Interviewer: We start with a nanobody against a RidA family protein.

The target is: MDRQHVSTGTEWESAVGYSRAVRVGPHVHVAGTTATDAAGELVGRGDPGEQTRQALENVARALDEAGASIEDVVRTRLYVTDVEDWEAIGEAHAAVFGAVRPATSMVEVARLIDSAMCVEIEATAIVADAATDGARDDDTPDDGTADGSTPDGSTVDCSTIDGSTAAVDAGTE

The starting design is: QVQLVETGGGLVQPGGSLRLSCTASGFTDDFYSLTWYRQAPGKQRELVAVISIRFGIINYTDSVRGRFTISRDNTKNMVYLQMNSLKPEDTAVYYCNVNFGNSWGQGTQVTVSS

Backbone model:
Amino acid sequence: MDRQHVSTGTEWESAVGYSRAVRVGPHVHVAGTTATDAAGELVGRGDPGEQTRQALENVARALDEAGASIEDVVRTRLYVTDVEDWEAIGEAHAAVFGAVRPATSMVEVARLIDSAMCVEIEATAIVADAATDGARDDDTPDDGTADGSTPDGSTVDCSTIDGSTAAVDAGTE
Amino acid sequence: QVQLVETGGGLVQPGGSLRLSCTASGFTDDFYSLTWYRQAPGKQRELVAVISIRFGIINYTDSVRGRFTISRDNTKNMVYLQMNSLKPEDTAVYYCNVNFGNSWGQGTQVTVSS
């Protein structure tokens, strides 16, 4: 099976050795994706809901470049800097995935690569073979699509609740 | 402010049809999903159908697949649930909802009498 790499053309992809997405056969893995626009500028500073919307648009674009779609997504992972933002983030996720209902995790992390980023999203898709009706899979999606990657290190900070040493326990809130 | 109003319920015989309408107002863009739920007496509210408006993705719970159809009229900010081949077990109050939120209207009663 051929391996397809989707790239946004950033220096960081080659310097760090990663792709926006990788497809092998029906399996598509979208790298952690943040709320950057086509110019690489962060969208939705201080607004975790808007950042989630933009990040999901970017995930959808990466999926399309790999010959997949939102319908094919089976897993999402949401890395957030403040879990109290869950409602705004969850609302944006539901706007995209409400009909798809992927296996989903949301976890709070100490920080993302840029302090202005509130959310990072990775996705896994499996392209169904229904269009071939039992024939050999012959889907050949095209081209990487550029997606701006690195934020400018804005001073906007999505971290709000001081929960720095909170143990993860069942039965909290 | 998003406002959702359900209409179109009624009494129908088994095998009959109804079309429910959800009027949505207060949206500023198409980045949302709209869901139909139903709640039978003494039961938990259950998902029936959902549409992602921006991406056009539709899904149904298994018990209604092939019988119910969700659709949208973009010109009127309305979402419909066409219910065909109705069965007594479809009797419930039907609600529409946005992005799986916690705000609920009064719903519309559907009664399928055997």

How does it sit?

Designer: The structures are models, so every effect on binding is a prediction, not a measurement. Numbering runs sequentially along each chain. The nanobody's three binding loops gather around a helical stretch of the target from Glu91 to Val100, rich in alanine. Binder Phe31, Phe55, Ile57 and Phe100 supply nonpolar contacts, while Ser33, Ser52 and Asn59 hydrogen-bond to the target's backbone. Binder Asp29 and Arg54 form salt bridges with target Arg53 and Glu57, respectively.

Interviewer: What does the binder swap Arg54→Gln do?

Designer: It replaces the CDR2 arginine paired with target Glu57. Predicted affinity falls sharply, and no reliable pose emerges. Losing the charge pair may be the cause in this setting.

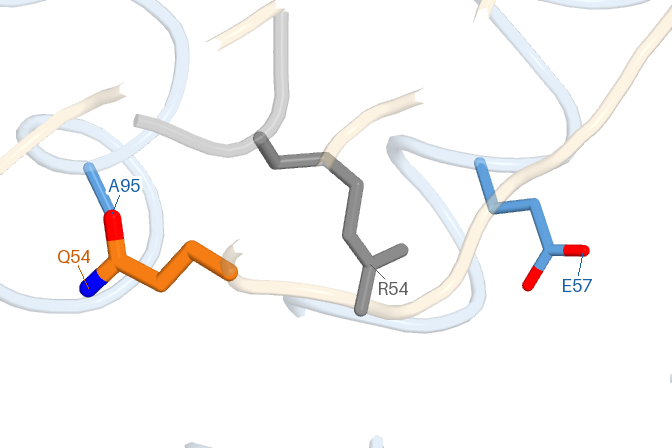
Arg54→Gln is shown with the old side chain gray, the new one orange, and target Glu57 and Ala95 blue. Throughout, dashed lines are the polar contacts of just the one model drawn; only those that persist from model to model count as bonds in the text.

Interviewer: And Phe31→Ile with Phe100→Tyr?

Designer: Phe31, in CDR1, lies against target Arg53, Glu57, Ala92, Ala95 and Val96, while Phe100, in CDR3, meets target Ala94 and Gly98. Computed binding goes far down. The mutant has no dependable placement, and this pair alone cannot show which swap is responsible.

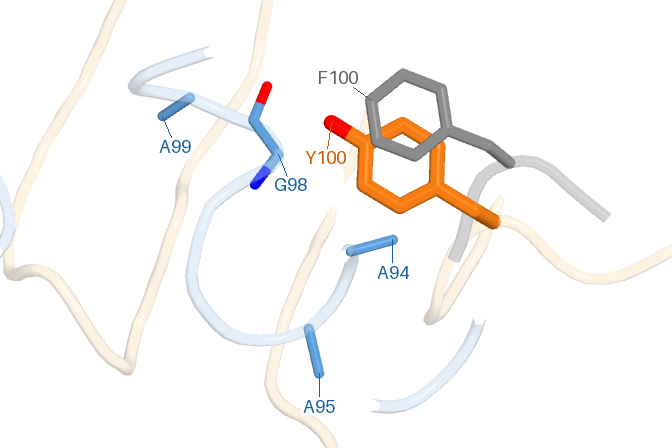
Phe100→Tyr is overlaid on the earlier pose beside target Ala94 and Gly98.

Interviewer: What about Asn99→Arg?

Designer: Asn99, in CDR3, rests against target Glu91 and Ala95. This mutant is a much poorer predicted binder, with no clear pose. A long, charged side chain may be hard to accommodate there, despite the nearby glutamate.

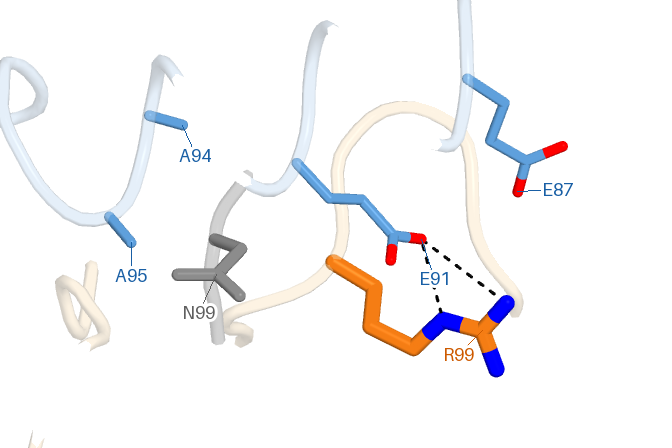
Asn99→Arg appears with target Glu87, Glu91, Ala94 and Ala95.

Interviewer: How does Asn59→Ser fare?

Designer: Asn59, in CDR2, touches target Ala99 and hydrogen-bonds to its backbone. Predicted affinity is about level, so the starting design stays. Serine keeps the contact without the hydrogen bond, and in the shifted pose binder Phe100 leaves target Gly98. That bond seems dispensable.

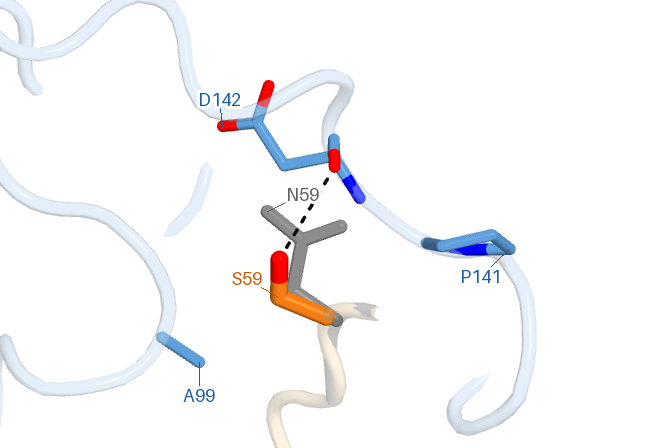
Asn59→Ser is shown near target Ala99, with the old binder overlaid on the new pose.

Interviewer: And Phe31→Ile alone?

Designer: This removes the ring lying between target Arg53, Glu57 and the Ala95 region. Computed binding goes down steeply, leaving no trustworthy pose. The swap is therefore damaging by itself, perhaps because a smaller, branched side chain cannot cover the same surface.

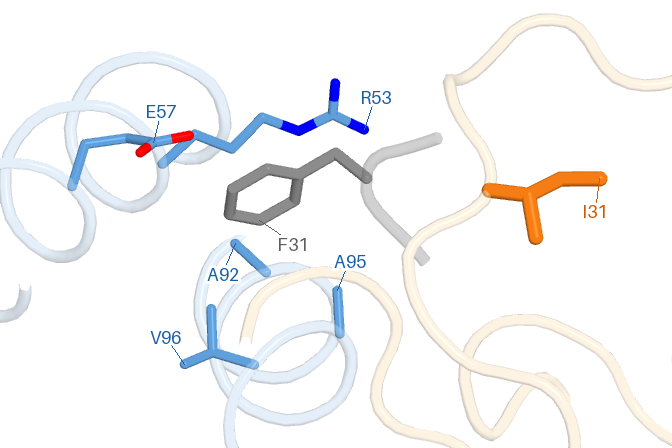
Phe31→Ile is overlaid on the earlier pose among target Arg53, Glu57, Ala95 and Val96.

Interviewer: What happens with Tyr32→Trp plus Ser33→Ala?

Designer: In CDR1, Tyr32 only grazes target Ala95, while Ser33 rests on it and hydrogen-bonds to the backbone of target Ala94. The result is a far poorer predicted binder whose placement is uncertain. Added bulk, the missing serine hydroxyl or both could be responsible.

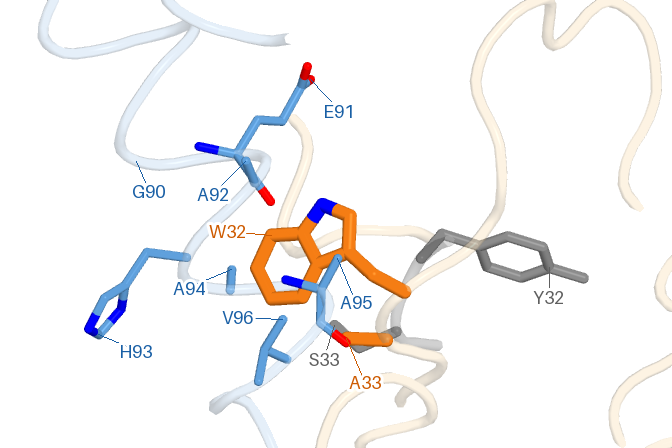
Tyr32→Trp and Ser33→Ala are overlaid on the earlier pose near target Ala94 and Ala95.

Interviewer: What about Phe31→Trp?

Designer: Again, the phenylalanine contacts target Arg53, Glu57, Ala92, Ala95 and Val96. Predicted affinity rises greatly, making this the best design so far, and Trp31 carries forward. Tryptophan keeps those partners except Ala92, and the pose shifts. Binder Ser33 trades packing against target Ala95 for a hydrogen bond to its backbone. Binder Asn99 gains target Ala94 and loses Glu91, while binder Phe100 gains target Trp86 and loses Gly98. The broader ring plausibly covers this patch better and reseats the neighboring loops.

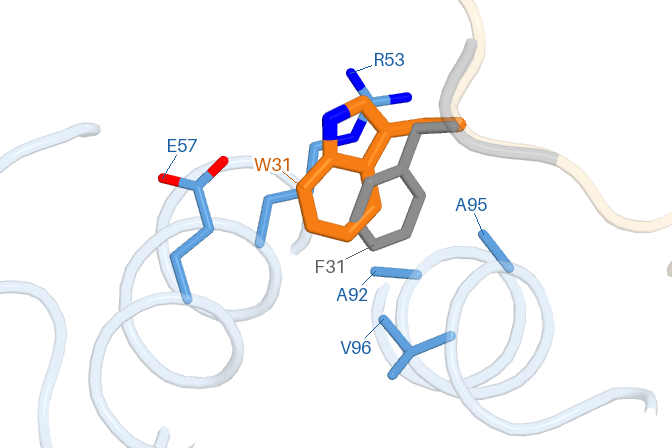
Phe31→Trp is shown among target Arg53, Glu57, Ala95 and Val96, with the old binder overlaid on the new pose.

Interviewer: On that design, what do Tyr32→Leu and Ile57→Pro do?

Designer: Tyr32 brushes target Ala95, and Ile57, in CDR2, nestles against target Ile70, Glu71, Ala99 and Val100. Computed binding goes down heavily, with no settled pose. Proline might distort the loop, but the two effects cannot be separated.

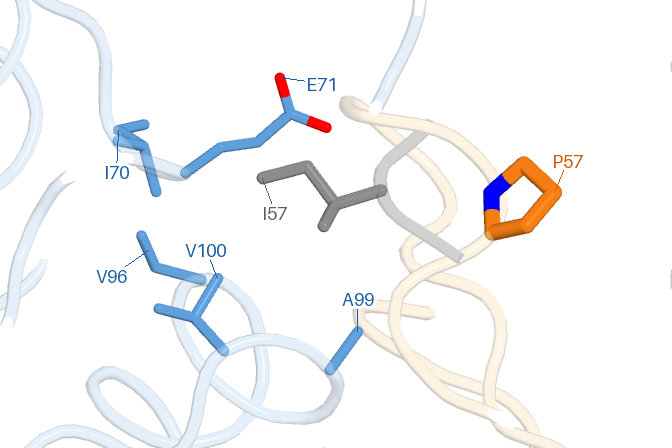
Ile57→Pro is overlaid on the earlier pose beside target Ile70, Glu71, Ala99 and Val100.

Interviewer: And Ser33→Arg?

Designer: Ser33 now hydrogen-bonds to the target backbone at Ala94 and Ala95. Predicted affinity falls a long way, and the mutant cannot be placed reliably. Arginine is probably too large for a spot so close to the helix.

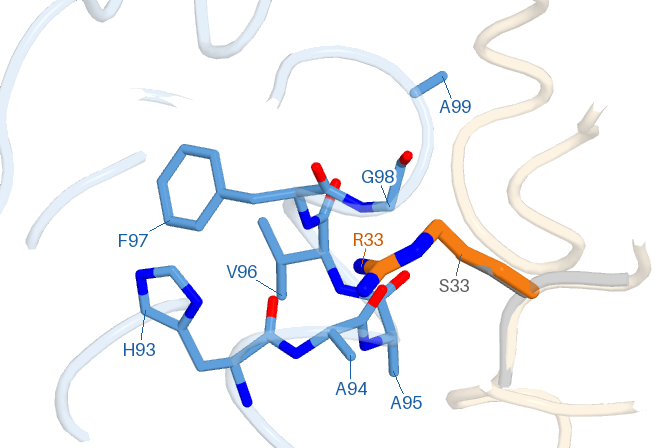
Ser33→Arg is overlaid on the earlier pose near target Ala94, Ala95 and Gly98.

Interviewer: How about Ile58→Thr?

Designer: Ile58, in CDR2, makes only glancing contact with target Ala99. Computed binding holds roughly steady, and the swap is not kept. The pose shifts, but threonine is equally peripheral, which may explain the tolerance.

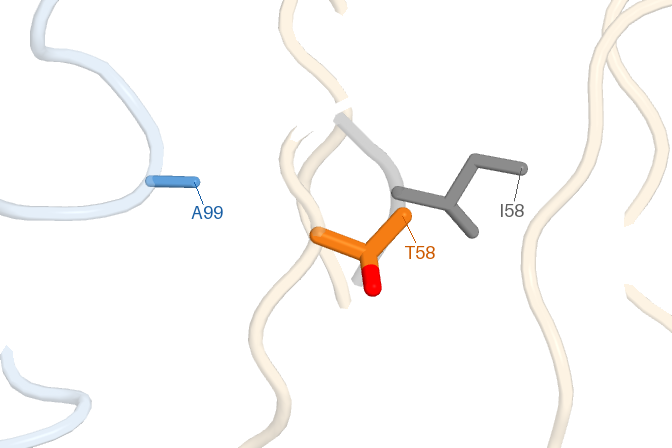
Ile58→Thr appears beside target Ala99.

Interviewer: What comes of Ser52→Thr with Arg54→Met?

Designer: Ser52, in CDR2, hydrogen-bonds to the backbone of target Ala95, and Arg54 pairs with target Glu57. Predicted affinity hardly changes, and neither swap carries forward. In the shifted pose, Thr52 simply leans on Ala95, Met54 has no stable partner, and binder Ser33 loses its bond to Ala95. So the salt bridge is not always essential. The contacts don't explain the contrast with Arg54→Gln, though that mutant lacks Trp31 and Thr52.

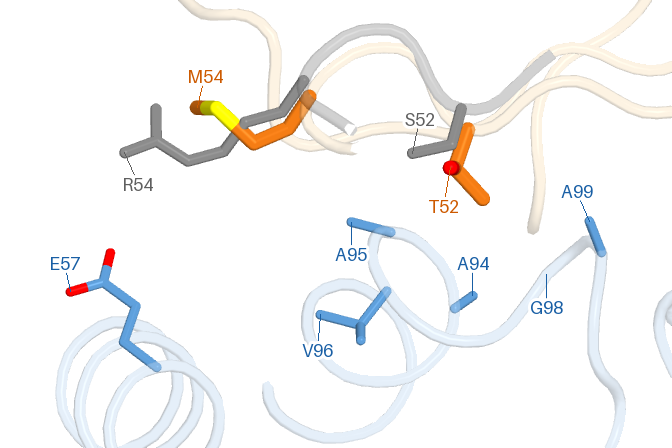
Ser52→Thr and Arg54→Met appear with target Glu57 and Ala95.

Interviewer: And Trp31→Leu?

Designer: Trp31 covers target Arg53, Glu57, Ala95 and Val96. Leucine makes a much poorer predicted binder. It adds a backbone hydrogen bond to Arg53 but loses Ala95. As the pose moves, binder Ser52 loses its bond to Ala95, binder Asn99 trades target Ala94 for Glu91 and Ala95, and binder Phe100 trades target Trp86 for Ala94. Together with isoleucine, this suggests that the position needs a broad aromatic face.

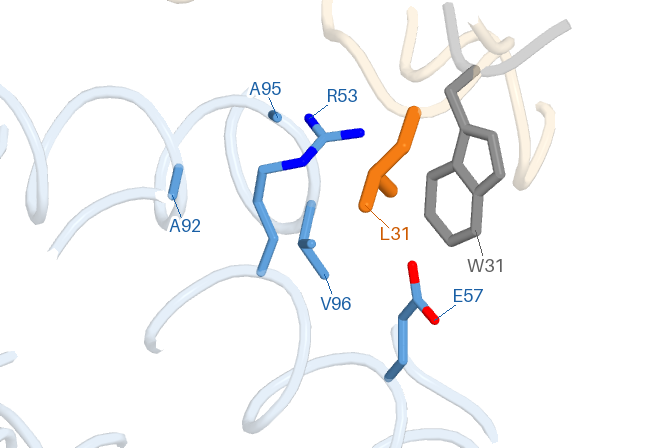
Trp31→Leu appears among target Arg53, Glu57, Ala95 and Val96.

Interviewer: What about Asn59→Ser with Asn99→Tyr?

Designer: Asn59 touches target Ala99 and bonds to its backbone, while Asn99 contacts target Ala94. Computed binding goes up, and both swaps join Trp31 in the best design so far. Ser59 keeps both interactions. Tyr99 retains Ala94 and reaches target Gly98, packing there and hydrogen-bonding to its backbone. The pose also shifts, bringing binder framework Leu47 against target Arg101. Tyrosine's reach is a plausible cause, since Asn59→Ser is neutral in the starting design, but neither swap is isolated in this one.

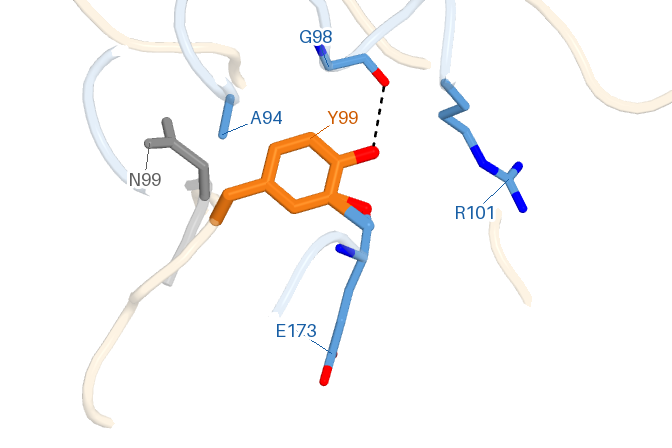
Asn99→Tyr is shown near target Ala94, Gly98 and Arg101, with the old binder overlaid on the new pose.

Interviewer: How does Tyr32→Met fare?

Designer: Tyr32 still just skims target Ala95. Predicted affinity falls sharply. Methionine skims the same residue in a shifted pose, so the contacts offer no explanation. The ring may help shape CDR1.

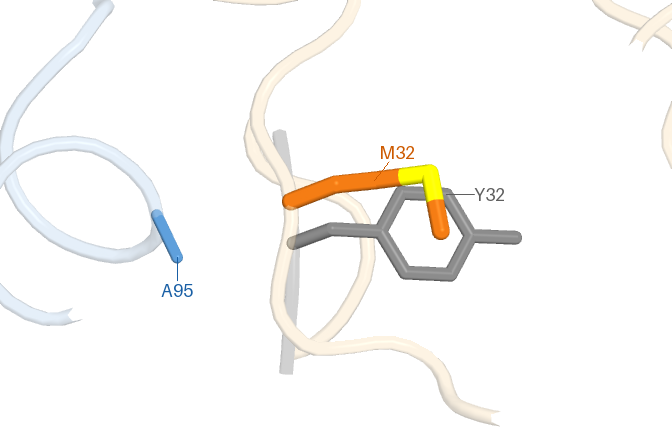
Tyr32→Met appears beside target Ala95.

Interviewer: And Ser33→Met?

Designer: The serine bonds to the backbone of target Ala94 and Ala95. Computed binding goes far down, without a convincing pose. Methionine lacks the hydroxyl and, like arginine, probably crowds the helix.

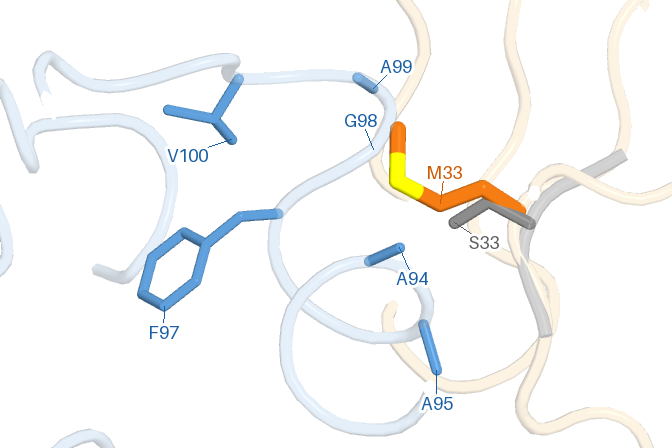
Ser33→Met is overlaid on the earlier pose near target Ala94, Ala95 and Gly98.

Interviewer: Which design is best overall?

Designer: The one carrying Phe31→Trp, Asn59→Ser and Asn99→Tyr. It is a far better predicted binder than the start, with a confidently modeled interface.

Its sequence is: QVQLVETGGGLVQPGGSLRLSCTASGFTDDWYSLTWYRQAPGKQRELVAVISIRFGIISYTDSVRGRFTISRDNTKNMVYLQMNSLKPEDTAVYYCNVYFGNSWGQGTQVTVSS

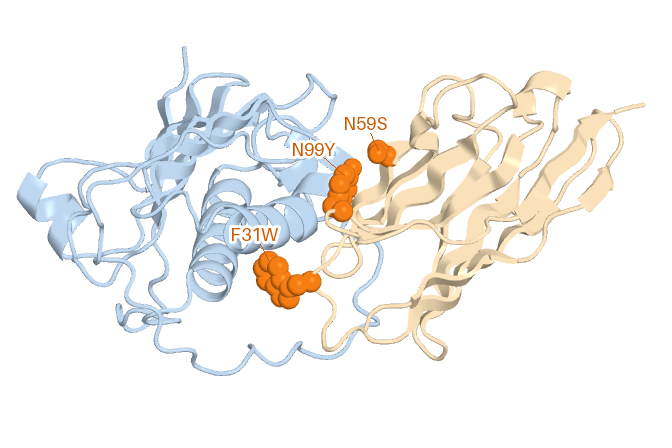
The final complex shows the target pale blue, the binder pale orange, and side chains changed from the start as orange spheres.

Interviewer: What does this target want from a binder?

Designer: The predictions favor aromatic rings around its alanine-rich helix, plus hydrogen bonds to backbone that its small side chains leave accessible. Tryptophan does best of the residues tried at binder position 31, spanning target Arg53, Glu57, Ala95 and Val96. In CDR3, Tyr99 reaches target Gly98, and Phe100 lies along target Trp86, Glu87, Gly90, Glu91 and Ala94. Binder Val50, Phe55 and Ile57 add nonpolar cover, serines at 33, 52 and 59 bond to the target backbone, and binder Asp29 and Arg54 supply salt bridges.

The predictions disfavor isoleucine or leucine at binder position 31, long side chains at 33, arginine at 99 and glutamine at 54, although methionine at 54 is tolerated alongside Trp31 and Thr52. They also favor keeping Tyr32, a reminder that a residue with little target contact is not necessarily free to change.